# An antibody Fv against a DUF2171 domain-containing protein

The target is a DUF2171 domain-containing protein from Myxococcota. Every structure and outcome below is computed; nothing has been measured in the laboratory.

Target sequence: MQVGDQVYLKEGGTMFGAVRAVHAHGLQIYVENSGDFDVKAEAVAAVHDGKVLLNPEKLGPALRTAISHAHRAEEAR

Starting design, heavy then light variable domain, each numbered sequentially: VH: QVQLVQSGGEVKKPGASVKVSCKASGYTFTDLGISWVRQAPGQGLEWMGWIYFNSGLTNYEQKFQGRVTMTTDTSTGTAYMELRSLTSDDTAVYYCARLMEDDDYDTFESGMDVWGQGTTVTVSS VL: DIQLTQSPDSLAVSLGERATINCKSSQSLLYDHDGKNYLAWYQQKPGQPPKLLIYWASTRASGVPDRFSGSGSGTDFTLTISSLQAEDVAVYYCQQDLELPWTFGGGTKVDIK

## 1. Heavy Y52T, heavy Y105G, light D97W

The first parent is the starting design, and the substitutions are heavy Y52T, heavy Y105G and light D97W. Together they are far inferior by the score, so the parent stays. In the parent, heavy Y52 (CDR-H2) lies against the target's A41 and E42, heavy Y105 (CDR-H3) covers K58, L59 and G60, and light D97 (CDR-L3) touches H25 and bonds to it through its backbone. The model does not settle on a placement for the variant, so its new contacts cannot be read. Threonine and glycine offer far less surface than tyrosine, which may contribute.

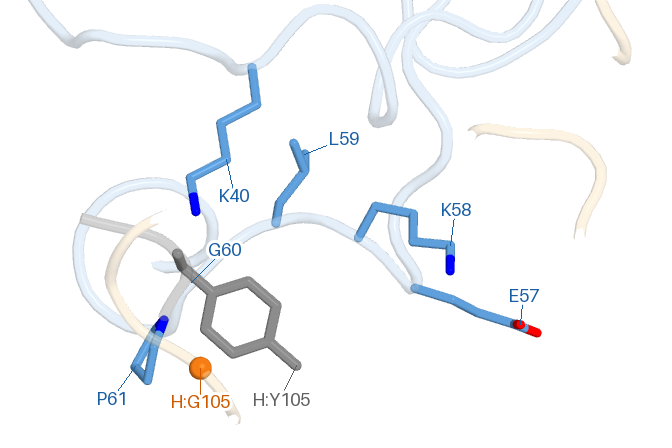
Heavy Y105G, the variant laid onto the earlier design's pose, near target residues K58, L59 and G60; the old side chain is gray, the new one orange and the target blue. In every panel, a dashed line is a polar contact in that particular model; the text follows the consensus of the predictions, so the two can differ.

## 2. Heavy S55L, light D97T, light L98W

This step combines heavy S55L, light D97T and light L98W. The variant is predicted to bind far worse, and the parent is kept. Heavy S55 (CDR-H2) sits against the target's A45, while light L98 (CDR-L3) only grazes A24. Light D97 is again the residue beside H25. Once more the variant has no reliable modelled position. One possible reason is the loss of the acid at light 97, since neutral threonine cannot offer H25 a negative charge.

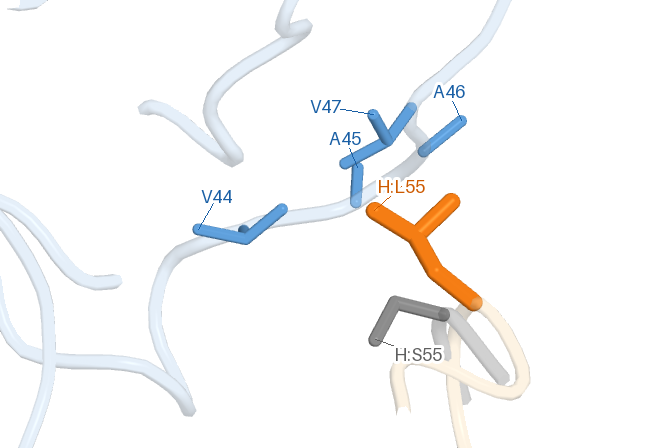
Heavy S55L, the variant laid onto the earlier design's pose, near target residues V44, A45 and V47.

## 3. Heavy F108W, light A61D, light W102M

Here the substitutions are heavy F108W, light A61D and light W102M. The combination is far superior by the score and becomes the new parent. Heavy F108 (CDR-H3) touches the target's H23, H25, D38, V39 and K40. Tryptophan keeps most of that surface, extends to G26 and L27, and adds a side-chain hydrogen bond to the backbone of V39. Light M102 (CDR-L3) still meets A24 but gives up H25, and light 61 (CDR-L2) has no steady contact before or after.

Elsewhere, heavy L57 moves from M1 to V47, and light L98 and light E99 gain hydrogen bonds to A24 and H23. Light Y38 loses its contact with H25, and light D97 its backbone bond there. Tryptophan's larger aromatic surface plausibly helps, but the three changes are not separated.

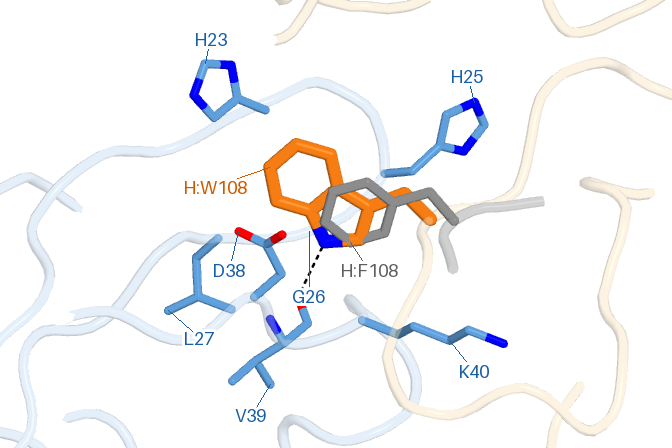
Heavy F108W with target residues H23, H25, G26, L27, D38, V39 and K40.

## 4. Heavy D31Y, heavy D106Y, heavy G111S

Heavy D31Y, heavy D106Y and heavy G111S are placed on the new parent. Predicted affinity is far lower, and none of them is carried forward. Heavy D31 (CDR-H1) forms a salt bridge with the target's K58; its tyrosine replacement rests on K58 and hydrogen-bonds to N55. In CDR-H3, heavy D106 only brushes D38 and G60, whereas Y106 lies against G60 and L63 and bonds to the backbone of G60, A62 and L63. Heavy 111 stays at the fringe of H25. Losing the charge pair with K58 may cost something, but the added contacts leave the size of the drop unexplained.

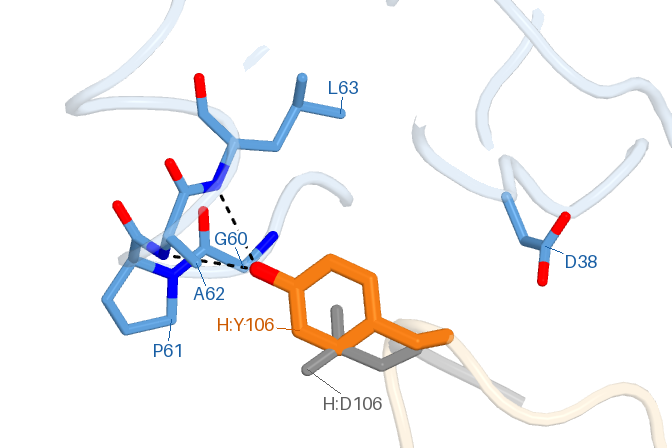
Heavy D106Y with target residues D38, G60, P61, A62 and L63.

## 5. Heavy N54V, heavy E109L, light D97L

The substitutions are heavy N54V, heavy E109L and light D97L. They are computed to be strongly unfavorable, so the parent remains. Heavy E109 (CDR-H3) holds the target's H25 through its backbone and K40 through a salt bridge; leucine keeps only the first. Light L97 still touches H25 but lacks aspartate's hydrogen bond. Heavy 54 (CDR-H2) has no steady contact in either version. Heavy D31 also loses its salt bridge with K58, and heavy W108 its bond to the V39 backbone. A fitting inference is that leucine, being nonpolar, cannot replace the acids facing K40 and H25.

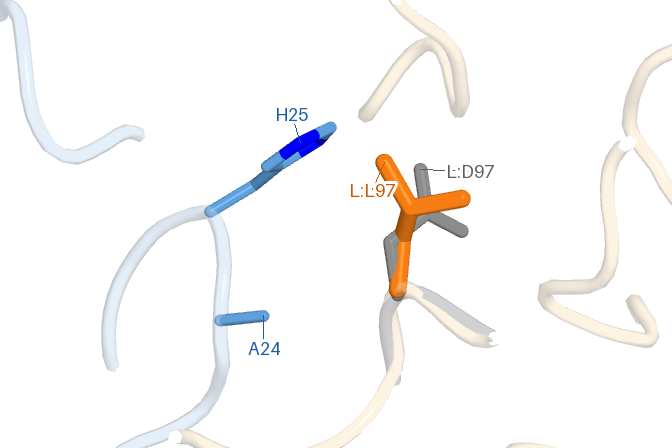
Light D97L with target residues A24 and H25.

## 6. Heavy Y105D, heavy W108F, heavy E109R

Three CDR-H3 positions change: heavy Y105D, heavy W108F and heavy E109R. The variant is predicted to bind worse than the parent, which is retained. Heavy D105 gives up the target's K58, L59 and G60 for a faint touch on K40. Heavy F108 covers the same patch as tryptophan, and V39 too, but without the hydrogen bond to V39's backbone. Heavy R109 keeps its backbone bond to H25 and loses the salt bridge with K40. Arginine shares lysine's positive charge, so repulsion may be part of the cost.

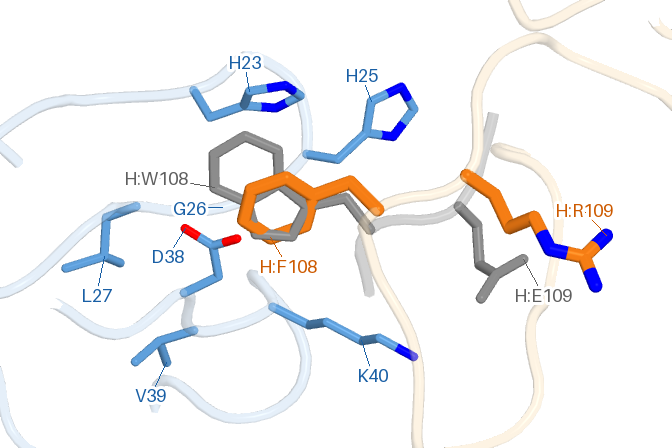
Heavy W108F and heavy E109R with target residues H23, H25, G26, L27, D38, V39 and K40.

## 7. Heavy L99T, heavy D102Y, heavy Y105N

This step tries heavy L99T, heavy D102Y and heavy Y105N, all in CDR-H3. The result is predicted to bind far more weakly, and the parent stands. Heavy D102 holds the target's K40 by a backbone hydrogen bond and a salt bridge; Y102 merely grazes it. Heavy N105 makes only faint contacts around K58, L59 and G60, while T99 gains contact with H25. Heavy W108 and heavy E109 both lose their hold on H25. Perhaps tyrosine, much bulkier than aspartate, keeps the loop from sitting close to K40.

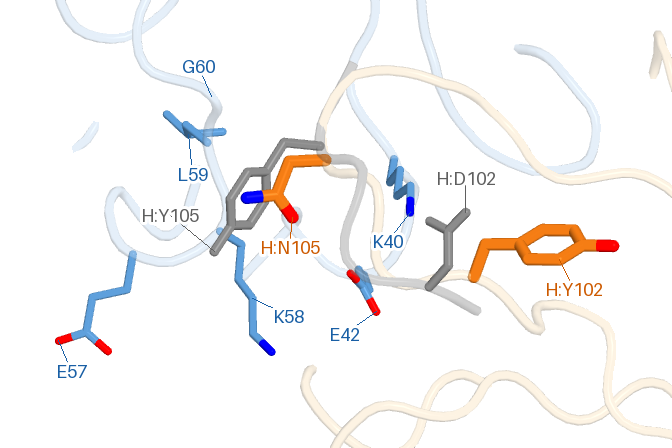
Heavy Y105N and heavy D102Y with target residues K40, E42, K58, L59 and G60.

## 8. Heavy Y52V, heavy E101Q, light H33Y

Heavy Y52V, heavy E101Q and light H33Y come next. By the score this variant is far inferior, and the parent is unchanged. Heavy V52 still reaches the target's A41 and E42, and heavy Q101 (CDR-H3) loses only a marginal touch on E42. Light H33 (CDR-L1) lies against F37 and D38 and hydrogen-bonds to D38; Y33 rests on Q28 instead. Heavy W50 also loses its bond to the A24 backbone. Tyrosine is larger than histidine and may not fit the same space beside D38, though the other changes could matter as much.

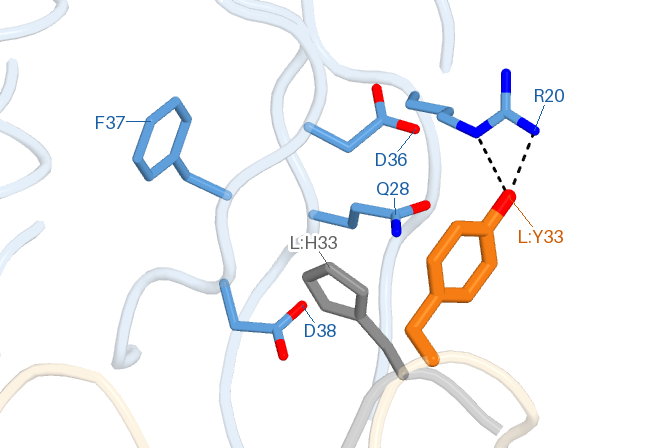
Light H33Y with target residues Q28, D36, F37 and D38.

## 9. Heavy F29L, heavy D102T, heavy T107V

The parent receives heavy F29L, heavy D102T and heavy T107V. Predicted affinity is essentially unchanged, and the parent is kept. Heavy T102 preserves the backbone hydrogen bond to the target's K40 but not the salt bridge. Heavy 107 (CDR-H3) skims K40 either way, and heavy 29 (CDR-H1) has no steady contact. The charge pair at heavy 102 may therefore add little, unless another change offsets its loss.

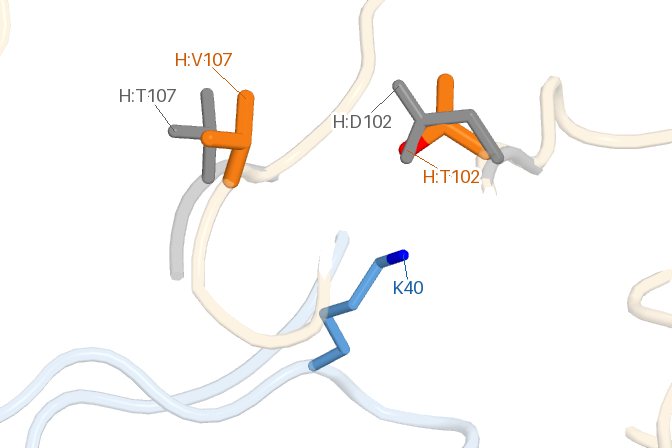
Heavy D102T and heavy T107V with target residue K40.

## 10. Heavy N54Q, light Y31N, light L100M

Now the substitutions are heavy N54Q, light Y31N and light L100M. The trio is computed to be unfavorable, so the parent continues. Light Y31 (CDR-L1) lies on the target's H23 and D38 and hydrogen-bonds to Q28 and D38; asparagine keeps only the bond to D38. Light M100 (CDR-L3) meets H23 and A24 just as leucine does, and heavy 54 stays without steady contact. Heavy W108 loses contact with H25 and K40. Asparagine is small and has no aromatic ring, which may explain the poorer coverage at light 31.

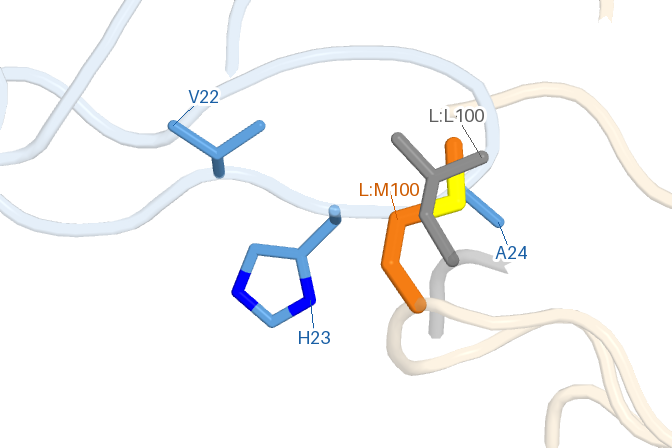
Light L100M with target residues V22, H23 and A24.

## 11. Heavy D106L, heavy W108D, light D97A

Heavy D106L, heavy W108D and light D97A are combined. The variant is predicted to bind far worse and is set aside. Heavy D108 retains only slight touches on the target's H25 and K40, where tryptophan covered a patch from H23 to K40. Light A97 bonds to H25 backbone to backbone, without aspartate's side-chain bond or surface contact. Heavy L106 skims K40. Aspartate is small and charged, so it likely cannot replace tryptophan's broad aromatic surface.

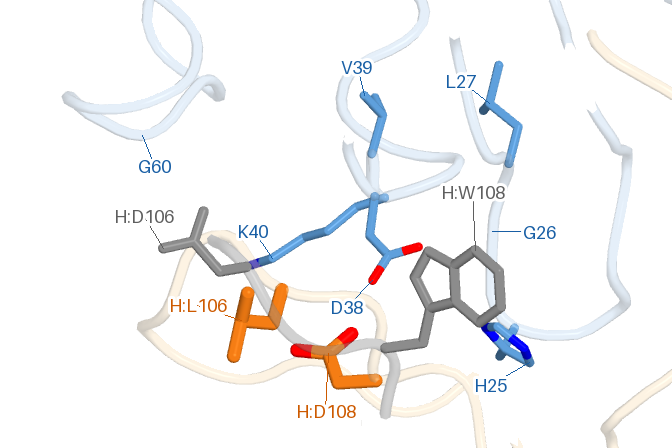
Heavy W108D and heavy D106L with target residues H25, G26, L27, D38, V39, K40 and G60.

## 12. Heavy D102N, heavy Y105P, heavy T107I

This step introduces heavy D102N, heavy Y105P and heavy T107I. The variant is superior by the score and replaces the parent. Heavy N102 keeps the backbone bond to the target's K40 and exchanges the salt bridge for a side-chain hydrogen bond. Heavy P105 still covers L59 and G60 but leaves K58, and I107 only skims K40. Heavy W108 gains V39, and light Y38 regains H25. Proline's nonpolar surface may suit L59, though no single change can claim the gain.

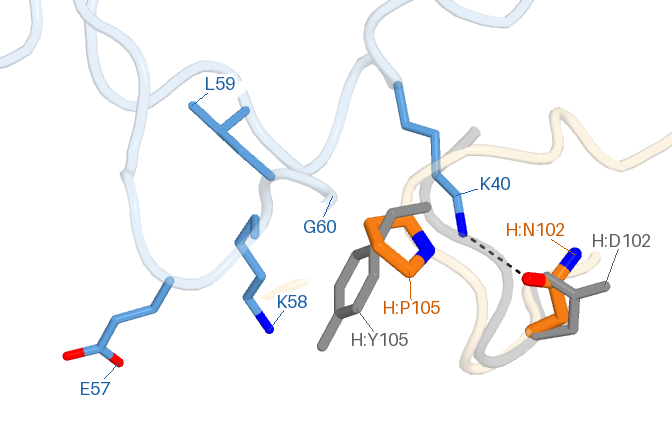
Heavy Y105P and heavy D102N with target residues K40, K58, L59 and G60.

## 13. Heavy E101S, light L29V, light D34S

Heavy E101S, light L29V and light D34S are added to the latest parent. Together they are predicted to bind more tightly, and all three are carried forward. Heavy E101 sits at the edge of the target's E42; S101 forms a hydrogen bond with it. Light 29 and light 34 (both CDR-L1) show no steady contact before or after. Removing one acid from beside another probably eases repulsion at E42, but the light-chain changes cannot be ruled out as contributors.

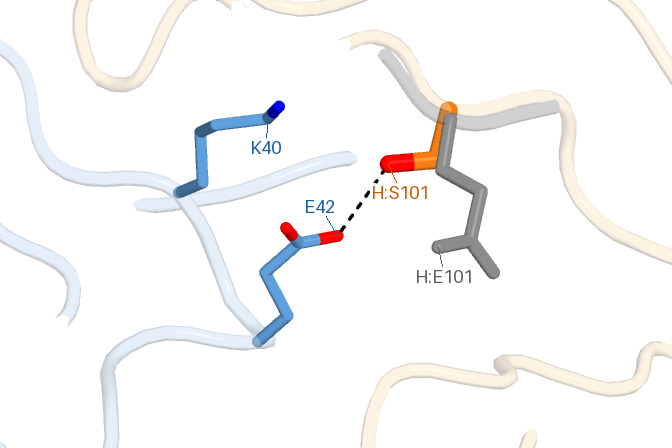
Heavy E101S with target residues K40 and E42.

## 14. Heavy Y52L, heavy S55G, heavy L99Y

The substitutions are heavy Y52L, heavy S55G and heavy L99Y. Predicted affinity is far lower, and the parent holds. Heavy L52 still touches the target's A41 but no longer E42, and G55 scarcely reaches A45. Heavy Y99 gains H25, yet light Y38 loses it and light D97 drops its backbone bond there. Heavy W50 also loses its bond to the A24 backbone. Leucine is smaller than tyrosine and lacks its hydroxyl, which may leave E42 poorly covered.

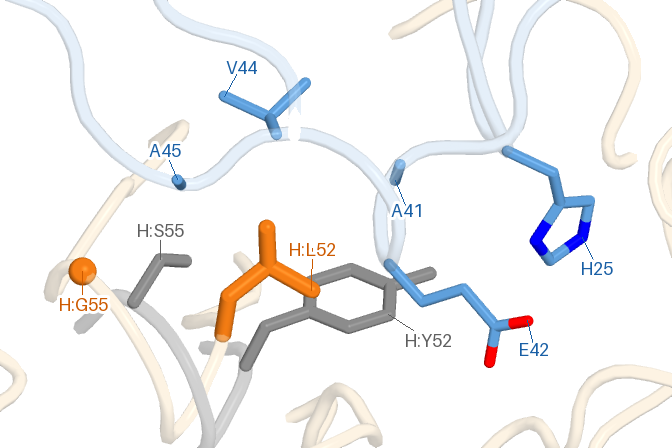
Heavy Y52L and heavy S55G with target residues A41, E42, V44 and A45.

## 15. Heavy L57K, light D97Y, light E99V

Heavy L57K, light D97Y and light E99V are tried together. The outcome is far inferior by the score, and the parent is retained. Heavy L57 (CDR-H2) rests on the target's V44 and V47, light D97 bonds to H25 through both backbone and side chain, and light E99 hydrogen-bonds to H23. The variant's pose is too uncertain to show what replaces these contacts. A charged lysine is a poor match for two valines, which may be one factor.

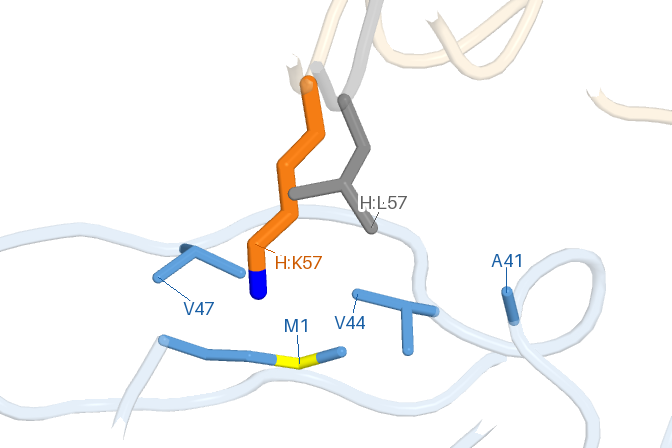
Heavy L57K, the variant laid onto the earlier design's pose, near target residues M1, A41, V44 and V47.

## 16. Heavy P105Q, heavy D106Q, heavy W108S

Three CDR-H3 substitutions, heavy P105Q, heavy D106Q and heavy W108S, are made. They are predicted to bind far more weakly, so the parent stays. Heavy S108 keeps contact with the target's H25 and bonds to its backbone, but loses the rest of tryptophan's patch. Heavy Q105 trades L59 and G60 for a backbone bond to K40, and Q106 makes only scattered light touches. Serine is probably too small to fill tryptophan's place.

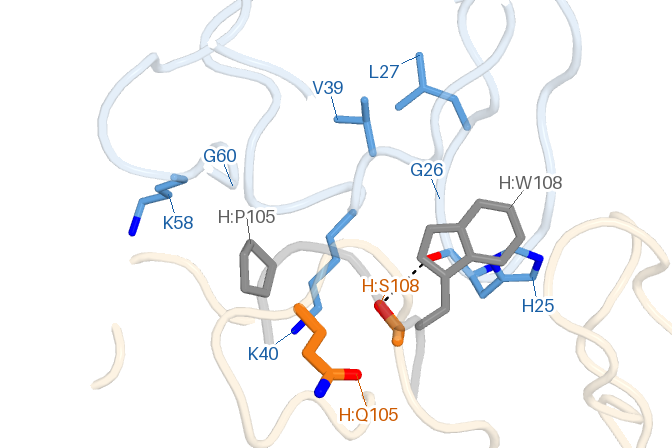
Heavy W108S and heavy P105Q with target residues H25, G26, L27, V39, K40 and G60.

## 17. Heavy S55Y, heavy S101K, heavy D104E

Heavy S55Y, heavy S101K and heavy D104E are the substitutions. The variant is predicted to bind worse, and the parent is not replaced. Heavy Y55 touches the target's V44 and A45 and hydrogen-bonds to N55, K101 forms a salt bridge with E42, and E104 (CDR-H3) keeps aspartate's backbone bond to K40. On paper the interface gains contacts, so they do not explain the decline.

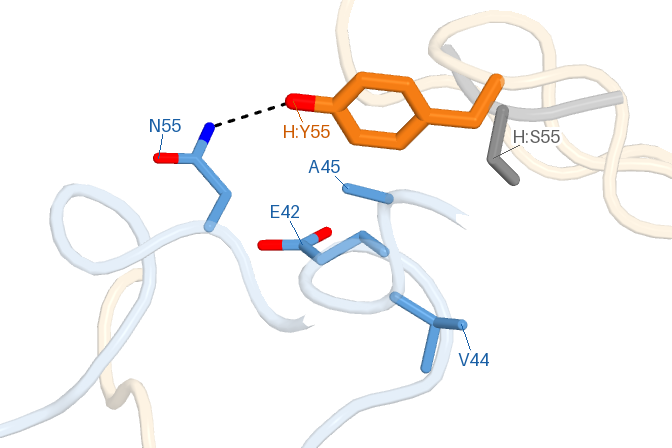
Heavy S55Y with target residues E42, V44, A45 and N55.

## The final design

The best design overall is the parent established in step 13, which is far superior to the starting design by the score.

Final design, heavy then light variable domain: VH: QVQLVQSGGEVKKPGASVKVSCKASGYTFTDLGISWVRQAPGQGLEWMGWIYFNSGLTNYEQKFQGRVTMTTDTSTGTAYMELRSLTSDDTAVYYCARLMSNDDPDIWESGMDVWGQGTTVTVSS VL: DIQLTQSPDSLAVSLGERATINCKSSQSVLYDHSGKNYLAWYQQKPGQPPKLLIYWASTRDSGVPDRFSGSGSGTDFTLTISSLQAEDVAVYYCQQDLELPMTFGGGTKVDIK

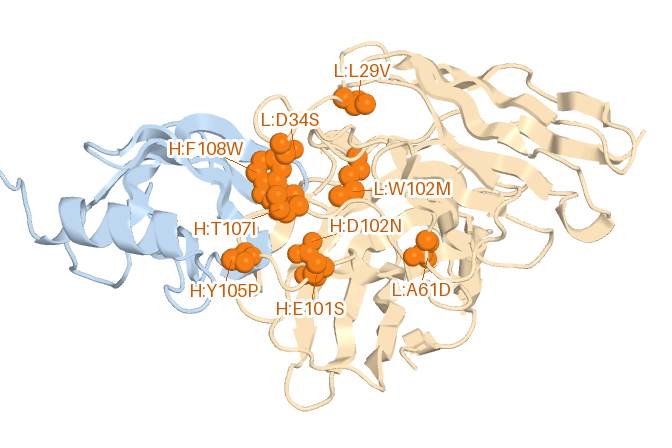
The whole final complex, with the target pale blue, the binder pale orange and the side chains that differ from the start shown as orange spheres.

## What this target wants from a binder

The predictions favor a large aromatic residue at heavy 108, lying across the target's strand surface from H23 to K40. Tryptophan is the best seen; phenylalanine falls in an inferior trio, and aspartate and serine in far inferior ones. Beside H25, they favor aspartate at light 97: tryptophan, threonine, leucine, alanine and tyrosine all appear in far inferior variants, though always with companions.

Over A41 and E42, tyrosine at heavy 52 looks worth keeping, since threonine, valine and leucine all accompany large losses. Next to A45, serine at heavy 55 outlasts leucine, glycine and tyrosine. Near K40, heavy 102 appears to want a small polar residue that preserves the backbone bond: asparagine belongs to a gain, threonine to a neutral result and tyrosine to a large loss. Glutamate at heavy 109 also seems preferable to leucine or arginine.

At heavy 105, proline over L59 and G60 belongs to a gain, whereas glycine, aspartate, asparagine and glutamine belong to losses. Serine at heavy 101 suits E42 in the model. The things to avoid are shrinking heavy 108, removing the acid at light 97 and placing a positive charge near K40 or the valines V44 and V47. Because substitutions always came in threes, each of these lessons is a lean, not a proof, and extra contacts alone do not guarantee a better prediction.